The target was a Bacillus protein containing a restriction system Mrr-like N-terminal domain, and the sequence used may cover only one domain of it.

Target sequence: MTCRQKFKKGMLPPASKFRLEILTLLKERGNEGALIRELYPEIANNLNLSYEQREILVNSKAELRYHNFSRSACTTLAKKGLVRGKEEIEDKSRANRWFISKKGINYLNQIK

Starting nanobody (VHH): QVQLVESGGGLVQAGGSLRLSCAASGFTSNIIVMAWYRQAPGKQRELVAAITRRGYTNYADFVKGRFTISRGNAKNTVYLQMNSLSVEDTAVYYCATSLYDRGGALLEYWGQGTQVTVSS

Backbone model:
């Protein structure tokens, strides 16, 4: 059965779970950081997204919703100072990668 | 080389039907989503329909069940069956695919477009 459904709130885990998972993955990567596309499979697996959830599309453009949520989560984390991204990386050869910040590490330690 | 080739556009009377086809070539196996967009004079390009590798679909609200996106048997082929066309559907229709660049930004490749003109 081909599913024709618009995304509605509640079809995917909340944004806070995406943010927490991304922080956890970036902590594991340390100074290597990660491209977001390297994280998508791990995010989907670790949040236990079903095959159907991995296929939900953004309503207005040709993009998977959970990819869009993951990128939005990175932006939010950067605004909170918990990760460092393209705009905060002084080494331009690594500007496409995300890195956890000291604040992000401390945040993860606090919520145990 | 990466190519998207649309076909099937033309002039049709209101209430009529057209079937658009798109073949993508030169891509490796990293295509995520294939889609149709349209752009009418003086308007922004807008999503019409999208389909994933496993056949999950999304349609713009204005489609209202009149159009159906599907994948062909050949890899990287997509169709748009358009029924019950109205003058408001007149636009250039673009086939598109989406990939991600090295940084994870969404990249979309577009064909040259095919004109659909609906007369009253």
């Amino acid at each position: 059965m081909t599913c024709r459904q618009k995304f509605k709130k509640g079809m995917l885990p909340p944004a806070s779970k995406f943010r927490l998972e991304i922080l956890t993955l970036l902590k594991e990567r340390g100074n290597e950081g990660a491209l977001i596309r390297e994280l998508y499979p791990e995010i989907a697996n670790n949040l236990n997204l079903s095959y159907e959830q991995r296929e939900i599309l953004v309503n207005s453009k040709a993009e998977l919703r959970y990819h869009n949520f993951s990128r939005s989560a990175c932006t939010t984390l950067a605004k909170k100072g918990l990760v460092r991204g393209k705009e905060e990386i002084e080494d331009k050869s690594r500007a496409n990668r995300w890195f956890i910040s000291k604040k992000g590490i401390n945040y993860l330690n606090q919520i145990k | 080389q990466v190519q998207l080739v649309e076909s099937g556009g033309g002039l049709v009377q209101a209430g009529g039907s057209l079937r658009l086809s798109c073949a993508a070539s030169g891509f490796t196996s990293n295509i995520i989503v294939m889609a149709w967009y349209r752009q009418a004079p003086g308007k922004q390009r807008e999503l019409v329909a999208a389909i994933t590798r496993r056949g999950y679909t999304n349609y713009a609200d204005f489609v209202k069940g009149r159009f159906t996106i599907s994948r062909g048997n050949a890899k990287n082929t997509v169709y748009l069956q358009m029924n019950s066309l109205s003058v408001e559907d007149t636009a250039v229709y673009y086939c598109a695919t989406s990939l991600y660049d090295r940084g994870g930004a969404l990249l979309e490749y577009w064909g040259q477009g095919t004109q659909v003109t609906v007369s009253s």

The site centered on the target's Glu55 to Leu64 stretch, which is mostly loop, and took in its N-terminal residues and helical residues such as Arg37 and Tyr40. The nanobody met this surface with its binding loops, CDR1 to CDR3, and part of its framework. Numbering is sequential along each chain and follows no antibody scheme.

Nothing was measured: all structures and binding outcomes were computed. Each design was made from, and compared with, the best so far, called the incumbent.

## Design 1: R54G

The R54G variant was predicted to bind about as well as the start, which remained the incumbent. Arg54 in CDR2 had rested against the target's Glu55, whereas glycine only grazed Glu55 and Tyr51. The binder's Tyr59 also left target Arg4. The arginine apparently offered little net benefit, despite its acidic neighbor.

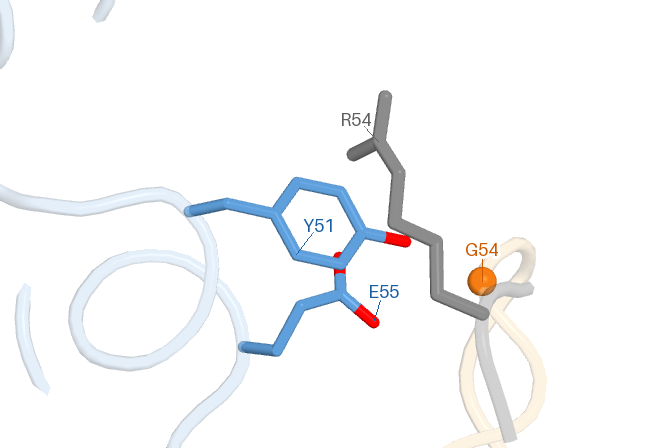
R54G, with the old side chain in gray, the new residue in orange, and target Tyr51 and Glu55 in blue. In every panel, a dashed line is a polar contact in that particular model; the discussion ignores those that don't recur across predictions.

## Design 2: L106Y

The computed outcome of L106Y was a more stable complex, and this design became the incumbent. Both side chains at this CDR3 position lay against the target's Glu63, and the binder's Tyr100 gained contact with target Arg37. The broader, more polar tyrosine may have suited this charged surface better than leucine.

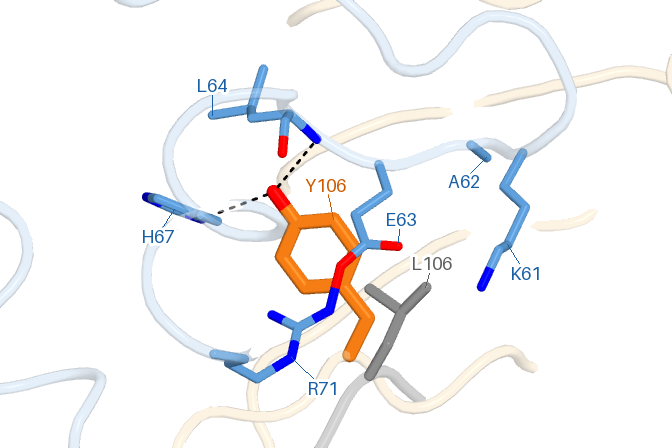
L106Y beside target Lys61 to Leu64, His67 and Arg71.

## Design 3: G55N

For the G55N variant, predicted affinity fell relative to the incumbent. Gly55 in CDR2 had only brushed the target's N-terminus. Asparagine touched target Thr2 and made a backbone hydrogen bond with Cys3, while the binder's Thr57 gained one with target Gln5. These gains did not explain the decline; perhaps the turn needed glycine's conformational freedom.

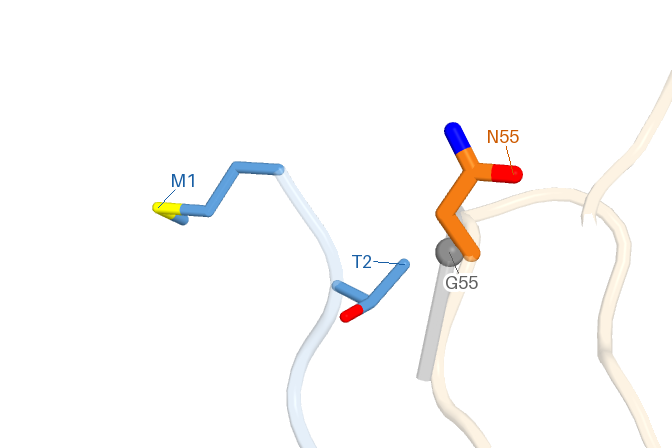
G55N near target Met1 and Thr2.

## Design 4: G104M/Y106T

Introducing G104M/Y106T gave far looser predicted binding. In CDR3, Gly104 had skimmed the target's Ile36 and Arg37, and Tyr106 had leaned on its Glu63. The variant could not be placed reliably, so its contacts were unknown. Crowding by methionine, loss of the aromatic ring, or both could have been responsible.

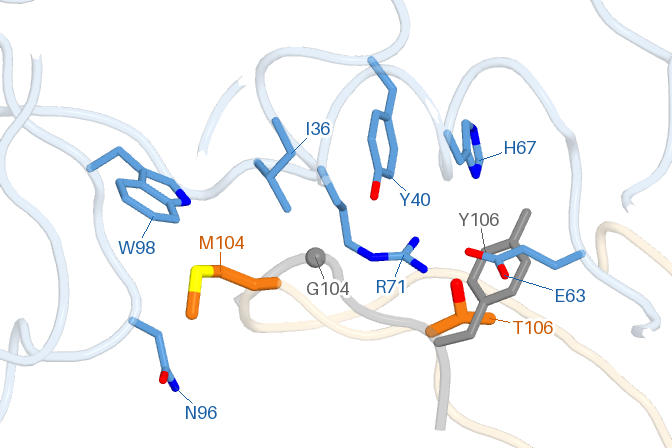
G104M/Y106T with target residues including Ile36, Tyr40, Glu63 and Asn96.

## Design 5: R54L/Y56S

The R54L/Y56S variant was modelled as a better binder and became the incumbent, retaining L106Y. In CDR2, Leu54 kept arginine's contact with target Glu55. Tyr56 had lain against the target's Cys3, Glu52 and Glu55; serine instead nestled among Thr2, Cys3 and Glu55, hydrogen bonding to Glu55 and the Cys3 backbone. A hydroxyl on a short side chain plausibly fitted these partners better, although this design alone could not separate the mutations.

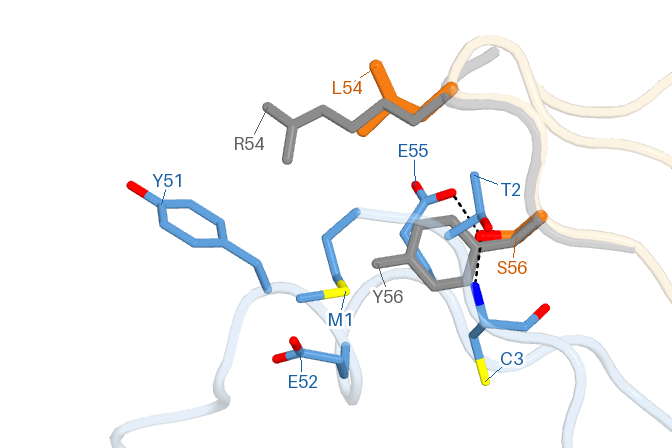
R54L/Y56S with target Met1 to Cys3, Tyr51, Glu52 and Glu55.

## Design 6: E108Q

E108Q was predicted to stabilize the complex and was carried forward in the new incumbent. Glutamate and glutamine alike made only glancing contact from CDR3 with the target's Ala62. Elsewhere, the binder's Tyr100 exchanged its hydrogen bond to target His67 for bonds to Tyr40 and Arg71. Removing the charge may have helped indirectly, by changing how the loop settled.

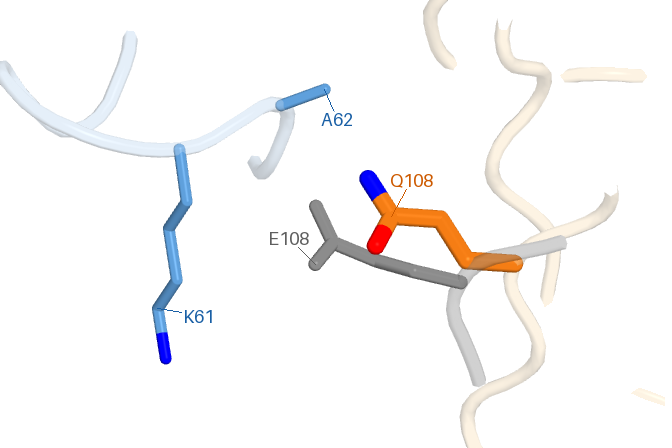
E108Q near target Lys61 and Ala62.

## Design 7: T57R/G103T

For T57R/G103T, computed affinity fell sharply. In CDR2, Thr57's backbone hydrogen bond with target Cys3 gave way to an arginine contact with Thr2, and the binder's Ser56 lost its hold on both residues. In CDR3, Thr103 kept glycine's backbone bond to target Asn96 and added a side-chain bond. The disturbance in CDR2 seemed the likelier cause, though neither mutation was tried alone.

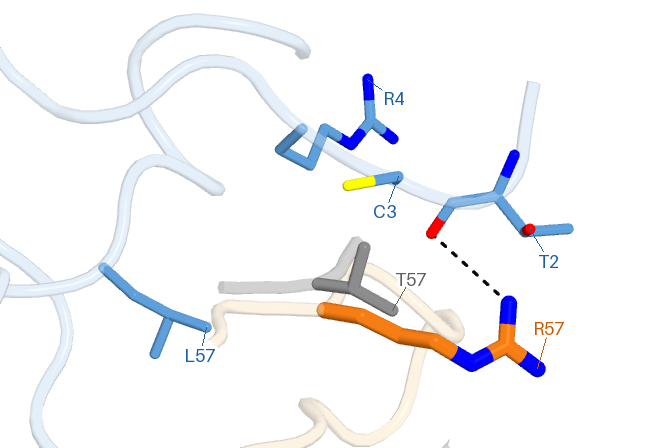
T57R beside target Thr2, Cys3, Arg4 and Leu57.

## Design 8: A50V/R102S

With A50V/R102S introduced, modelled binding was much looser. Ala50 in CDR2 had just reached the target's Leu57, and Arg102 in CDR3 had bonded through its backbone to target Arg37. No dependable arrangement of the new complex emerged. A branched valine may have been too bulky, but an effect of serine on CDR3 could not be excluded.

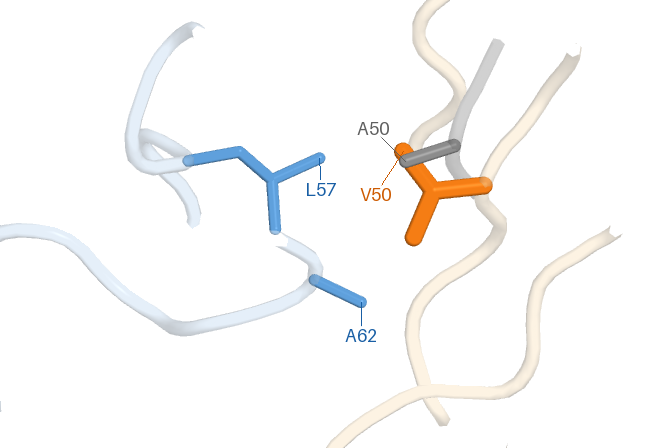
A50V near target Leu57 and Ala62.

## Design 9: N58L/S98D

The N58L/S98D variant was predicted to be a far worse binder than the incumbent. Asn58 in CDR2 had hydrogen bonded to the target's Lys6 and the backbone of its Val58 and Asn59; leucine stayed in contact but had no polar group to offer. In CDR3, replacing Ser98 with aspartate lost the bond to the target's Ala62 backbone. The binder's Leu47 and Ser56 also lost contacts. Burying polar groups without partners is costly, so either mutation could have contributed.

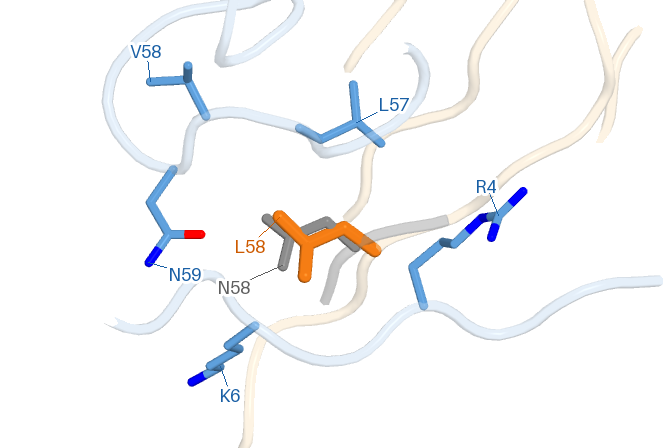
N58L with target Arg4, Lys6 and Leu57 to Asn59.

## Design 10: L54F

The predicted outcome of L54F was a less stable complex. Phenylalanine kept leucine's contact with target Glu55 and added a backbone hydrogen bond to it, but the binder's Ser56 parted from target Thr2 and Cys3. Accommodating the rigid ring may have drawn CDR2 away from the target's N-terminus.

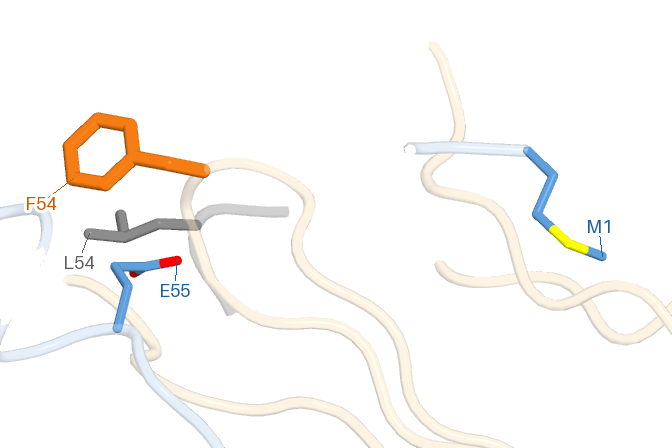
L54F beside target Met1 and Glu55.

## Design 11: D101E

For D101E, expected affinity dropped steeply. Asp101 in CDR3 had made a backbone hydrogen bond to the target's Arg37, which glutamate scarcely reached. The binder's Ser56 again lost target Thr2 and Cys3. Since the charge was unchanged, the shorter side chain probably mattered for loop shape.

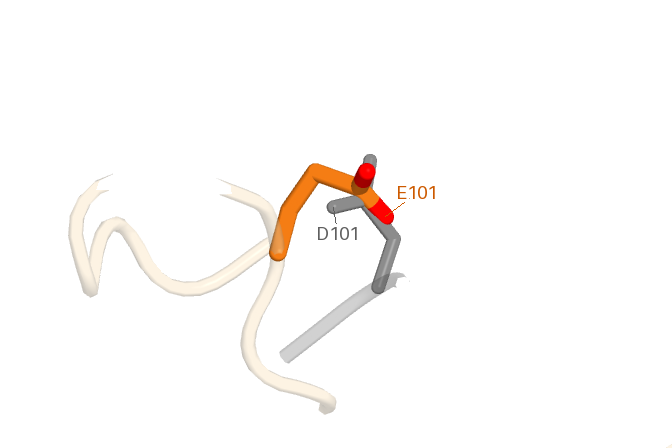
D101E, with no target residue close enough to be drawn.

## Design 12: S56Y

Introducing S56Y loosened predicted binding greatly. The restored tyrosine touched the target's Cys3, Tyr51, Glu52 and Glu55 but lacked serine's hydrogen bonds, and the binder's Gly103 lost its bond to target Asn96. This reversal isolated position 56: with Leu54 present, serine was strongly preferred, suggesting that well-placed hydrogen bonds counted for more here than aromatic surface.

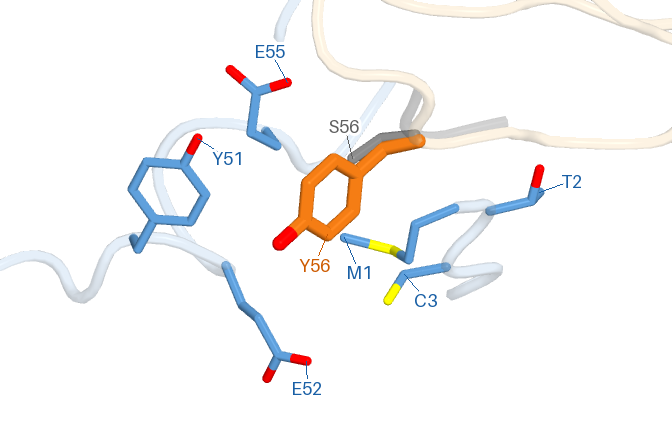
S56Y with target Met1 to Cys3, Tyr51, Glu52 and Glu55.

## Design 13: T52I/G55K

The T52I/G55K variant was computed to be a much poorer binder. In CDR2, Thr52 had hydrogen bonded to the target's Glu55 and touched its Leu57, while Gly55 had brushed target Thr2. The new position of the binder was too uncertain to interpret. Isoleucine removed a hydroxyl and lysine replaced a flexible glycine, and either could have unsettled the loop.

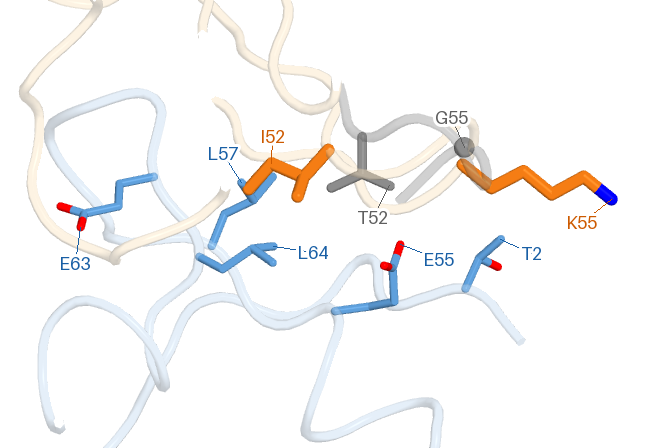
T52I/G55K laid onto the earlier design's pose, with target Thr2, Glu55, Leu57, Glu63 and Leu64.

## Design 14: L54P/G103H

L54P/G103H destabilized the modelled complex. Pro54 still met the target's Glu55, but His103 had no lasting contact where glycine had bonded to target Asn96. The binder shifted: its Val33 left target Leu57, Ala62 and Glu63 for Leu64, and its Arg53 engaged target Tyr51. Either a stiffer CDR2 or a bulkier CDR3 might have prompted the move.

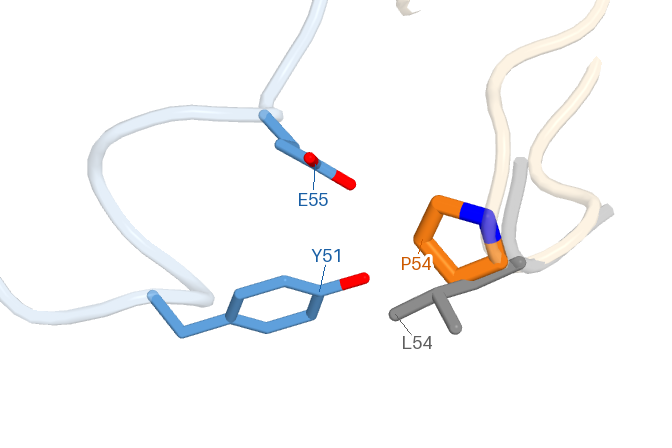
L54P near target Tyr51 and Glu55, with the old binder laid onto the new pose.

## Design 15: I32L/R102N

For I32L/R102N, predicted affinity stayed about level, and the incumbent was kept. Ile32 in CDR1 had rested on the target's Leu64, whereas leucine only grazed its His67. Asn102 preserved arginine's backbone hydrogen bond to target Arg37. That bond needs no particular side chain, which may explain the tolerance.

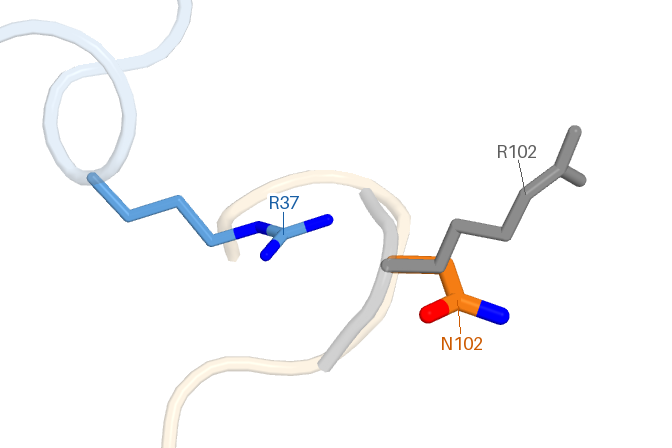
R102N beside target Arg37.

## Design 16: T57F

When T57F was introduced, computed binding loosened. Phenylalanine lay against the target's Cys3 but lost threonine's backbone pairing with it. The binder's Ser56 also let go of Cys3, and its Tyr100 lost the bond to target Arg71. As with arginine here, a large side chain seemed to hinder the close approach of the backbones.

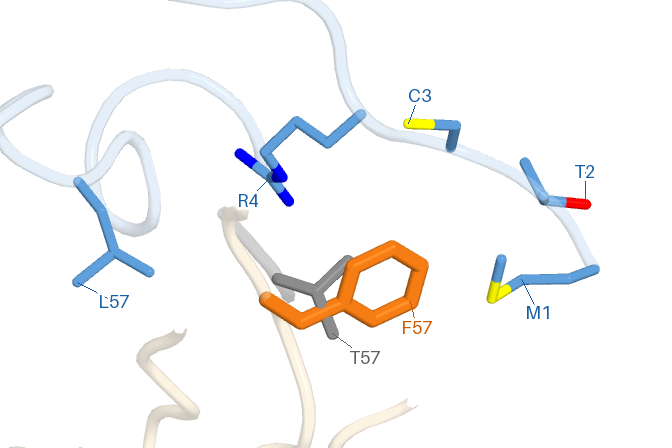
T57F with target Met1 to Arg4 and Leu57.

## Design 17: V33D/Y59N

The V33D/Y59N variant was expected to bind far worse than the incumbent. Val33 in CDR1 had sat against the target's Leu57, Ala62 and Glu63, and Tyr59 in CDR2 had made a backbone bond to target Lys6. No trustworthy pose was obtained. Aspartate would be a poor match for that partly hydrophobic, partly acidic patch, although losing the tyrosine may also have mattered.

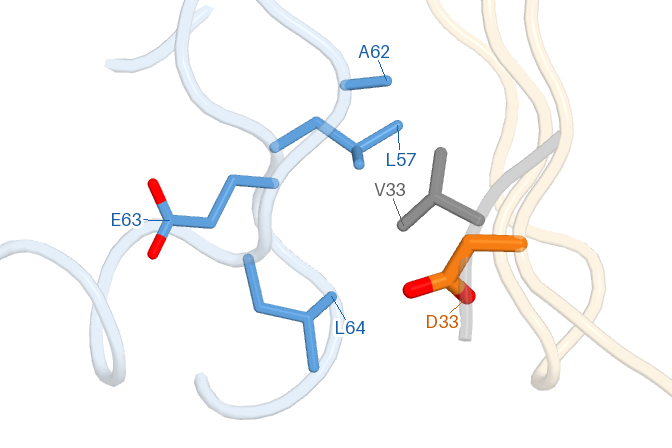
V33D laid onto the earlier design's pose, with target Leu57 and Ala62 to Leu64.

## Design 18: G104Q

The computed outcome of G104Q was a much less stable complex. Gly104 had lightly touched the target's Leu35 and Arg37, and the variant could not be positioned with confidence. Together with the earlier design containing methionine here, this suggested that CDR3 needed glycine's small size or backbone flexibility.

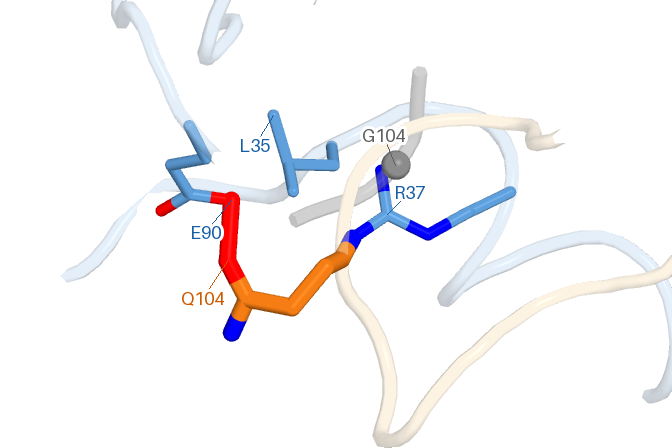
G104Q near target Leu35, Arg37 and Glu90.

## Design 19: Q108K

For Q108K, predicted affinity fell. Gln108 had skimmed the target's Ala62, while lysine found no consistent partner. The binder shifted, losing contacts from its Ile32 to target Leu64 and from its Val33 to target Leu57 and Ala62, though its Val33 and Leu54 gained others. Neutral glutamine thus outranked both charged residues tried here, probably through an indirect effect on how the binder sat.

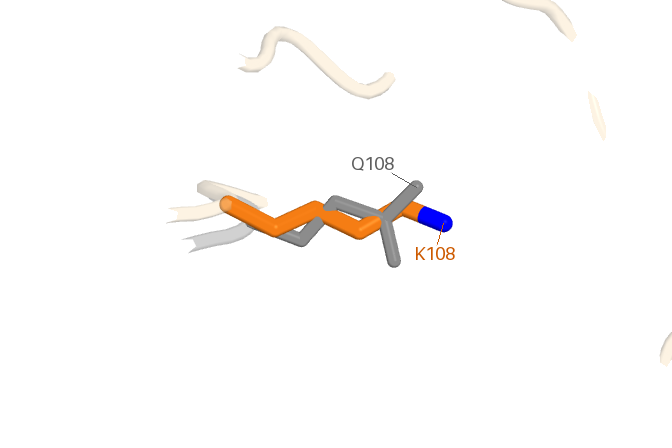
Q108K, with no target residue near enough to be shown.

## The best design

The last incumbent, design 6, carried R54L/Y56S/L106Y/E108Q. It was predicted to bind far better than the start, with moderate confidence in the modelled interface.

Final sequence: QVQLVESGGGLVQAGGSLRLSCAASGFTSNIIVMAWYRQAPGKQRELVAAITRLGSTNYADFVKGRFTISRGNAKNTVYLQMNSLSVEDTAVYYCATSLYDRGGAYLQYWGQGTQVTVSS

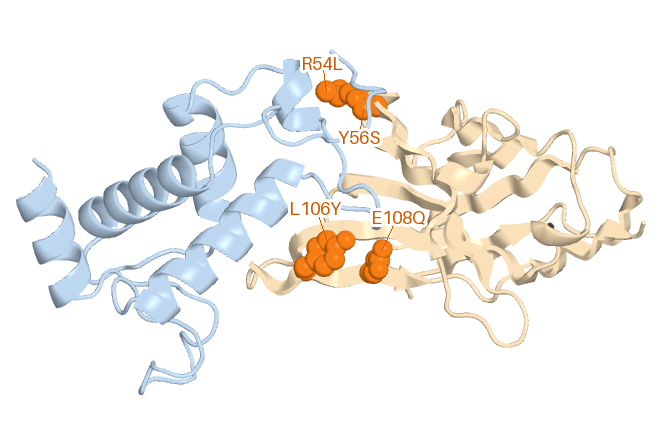
The whole final complex, with the target in pale blue, the binder in pale orange, and side chains that differ from the start as orange spheres.

## What this target wants

The predictions favored a CDR2 that hydrogen bonded to both the target's N-terminus and its Glu55 to Asn59 stretch, using compact polar residues: Thr52, Ser56, Thr57 and Asn58. The evidence was clearest at binder positions 56 and 57, which were each mutated alone. Against the target's central loop, the best design placed hydrophobic Val33 and framework Leu47, while Tyr37, Ser98 and Tyr106 offered hydroxyls to the backbone of target Ala62. Binder positions 37 and 47 were never varied, nor was Asp61, which formed a salt bridge with target Lys6.

In CDR3, the unvaried Tyr100 bonded to target Tyr40, Glu63 and Arg71, and the backbone of binder residues 101 to 103 held target Arg37 and Asn96. The predictions favored supporting this loop with short Asp101, flexible Gly104, aromatic Tyr106 and neutral Gln108. They argued against replacing the binder's glycines at 55 and 104, putting bulky side chains at 56 or 57 or phenylalanine at 54, and, less certainly, putting an acid at 33 or 98. Added contacts generally did not pay when they came at the cost of existing hydrogen bonds to the target's backbone.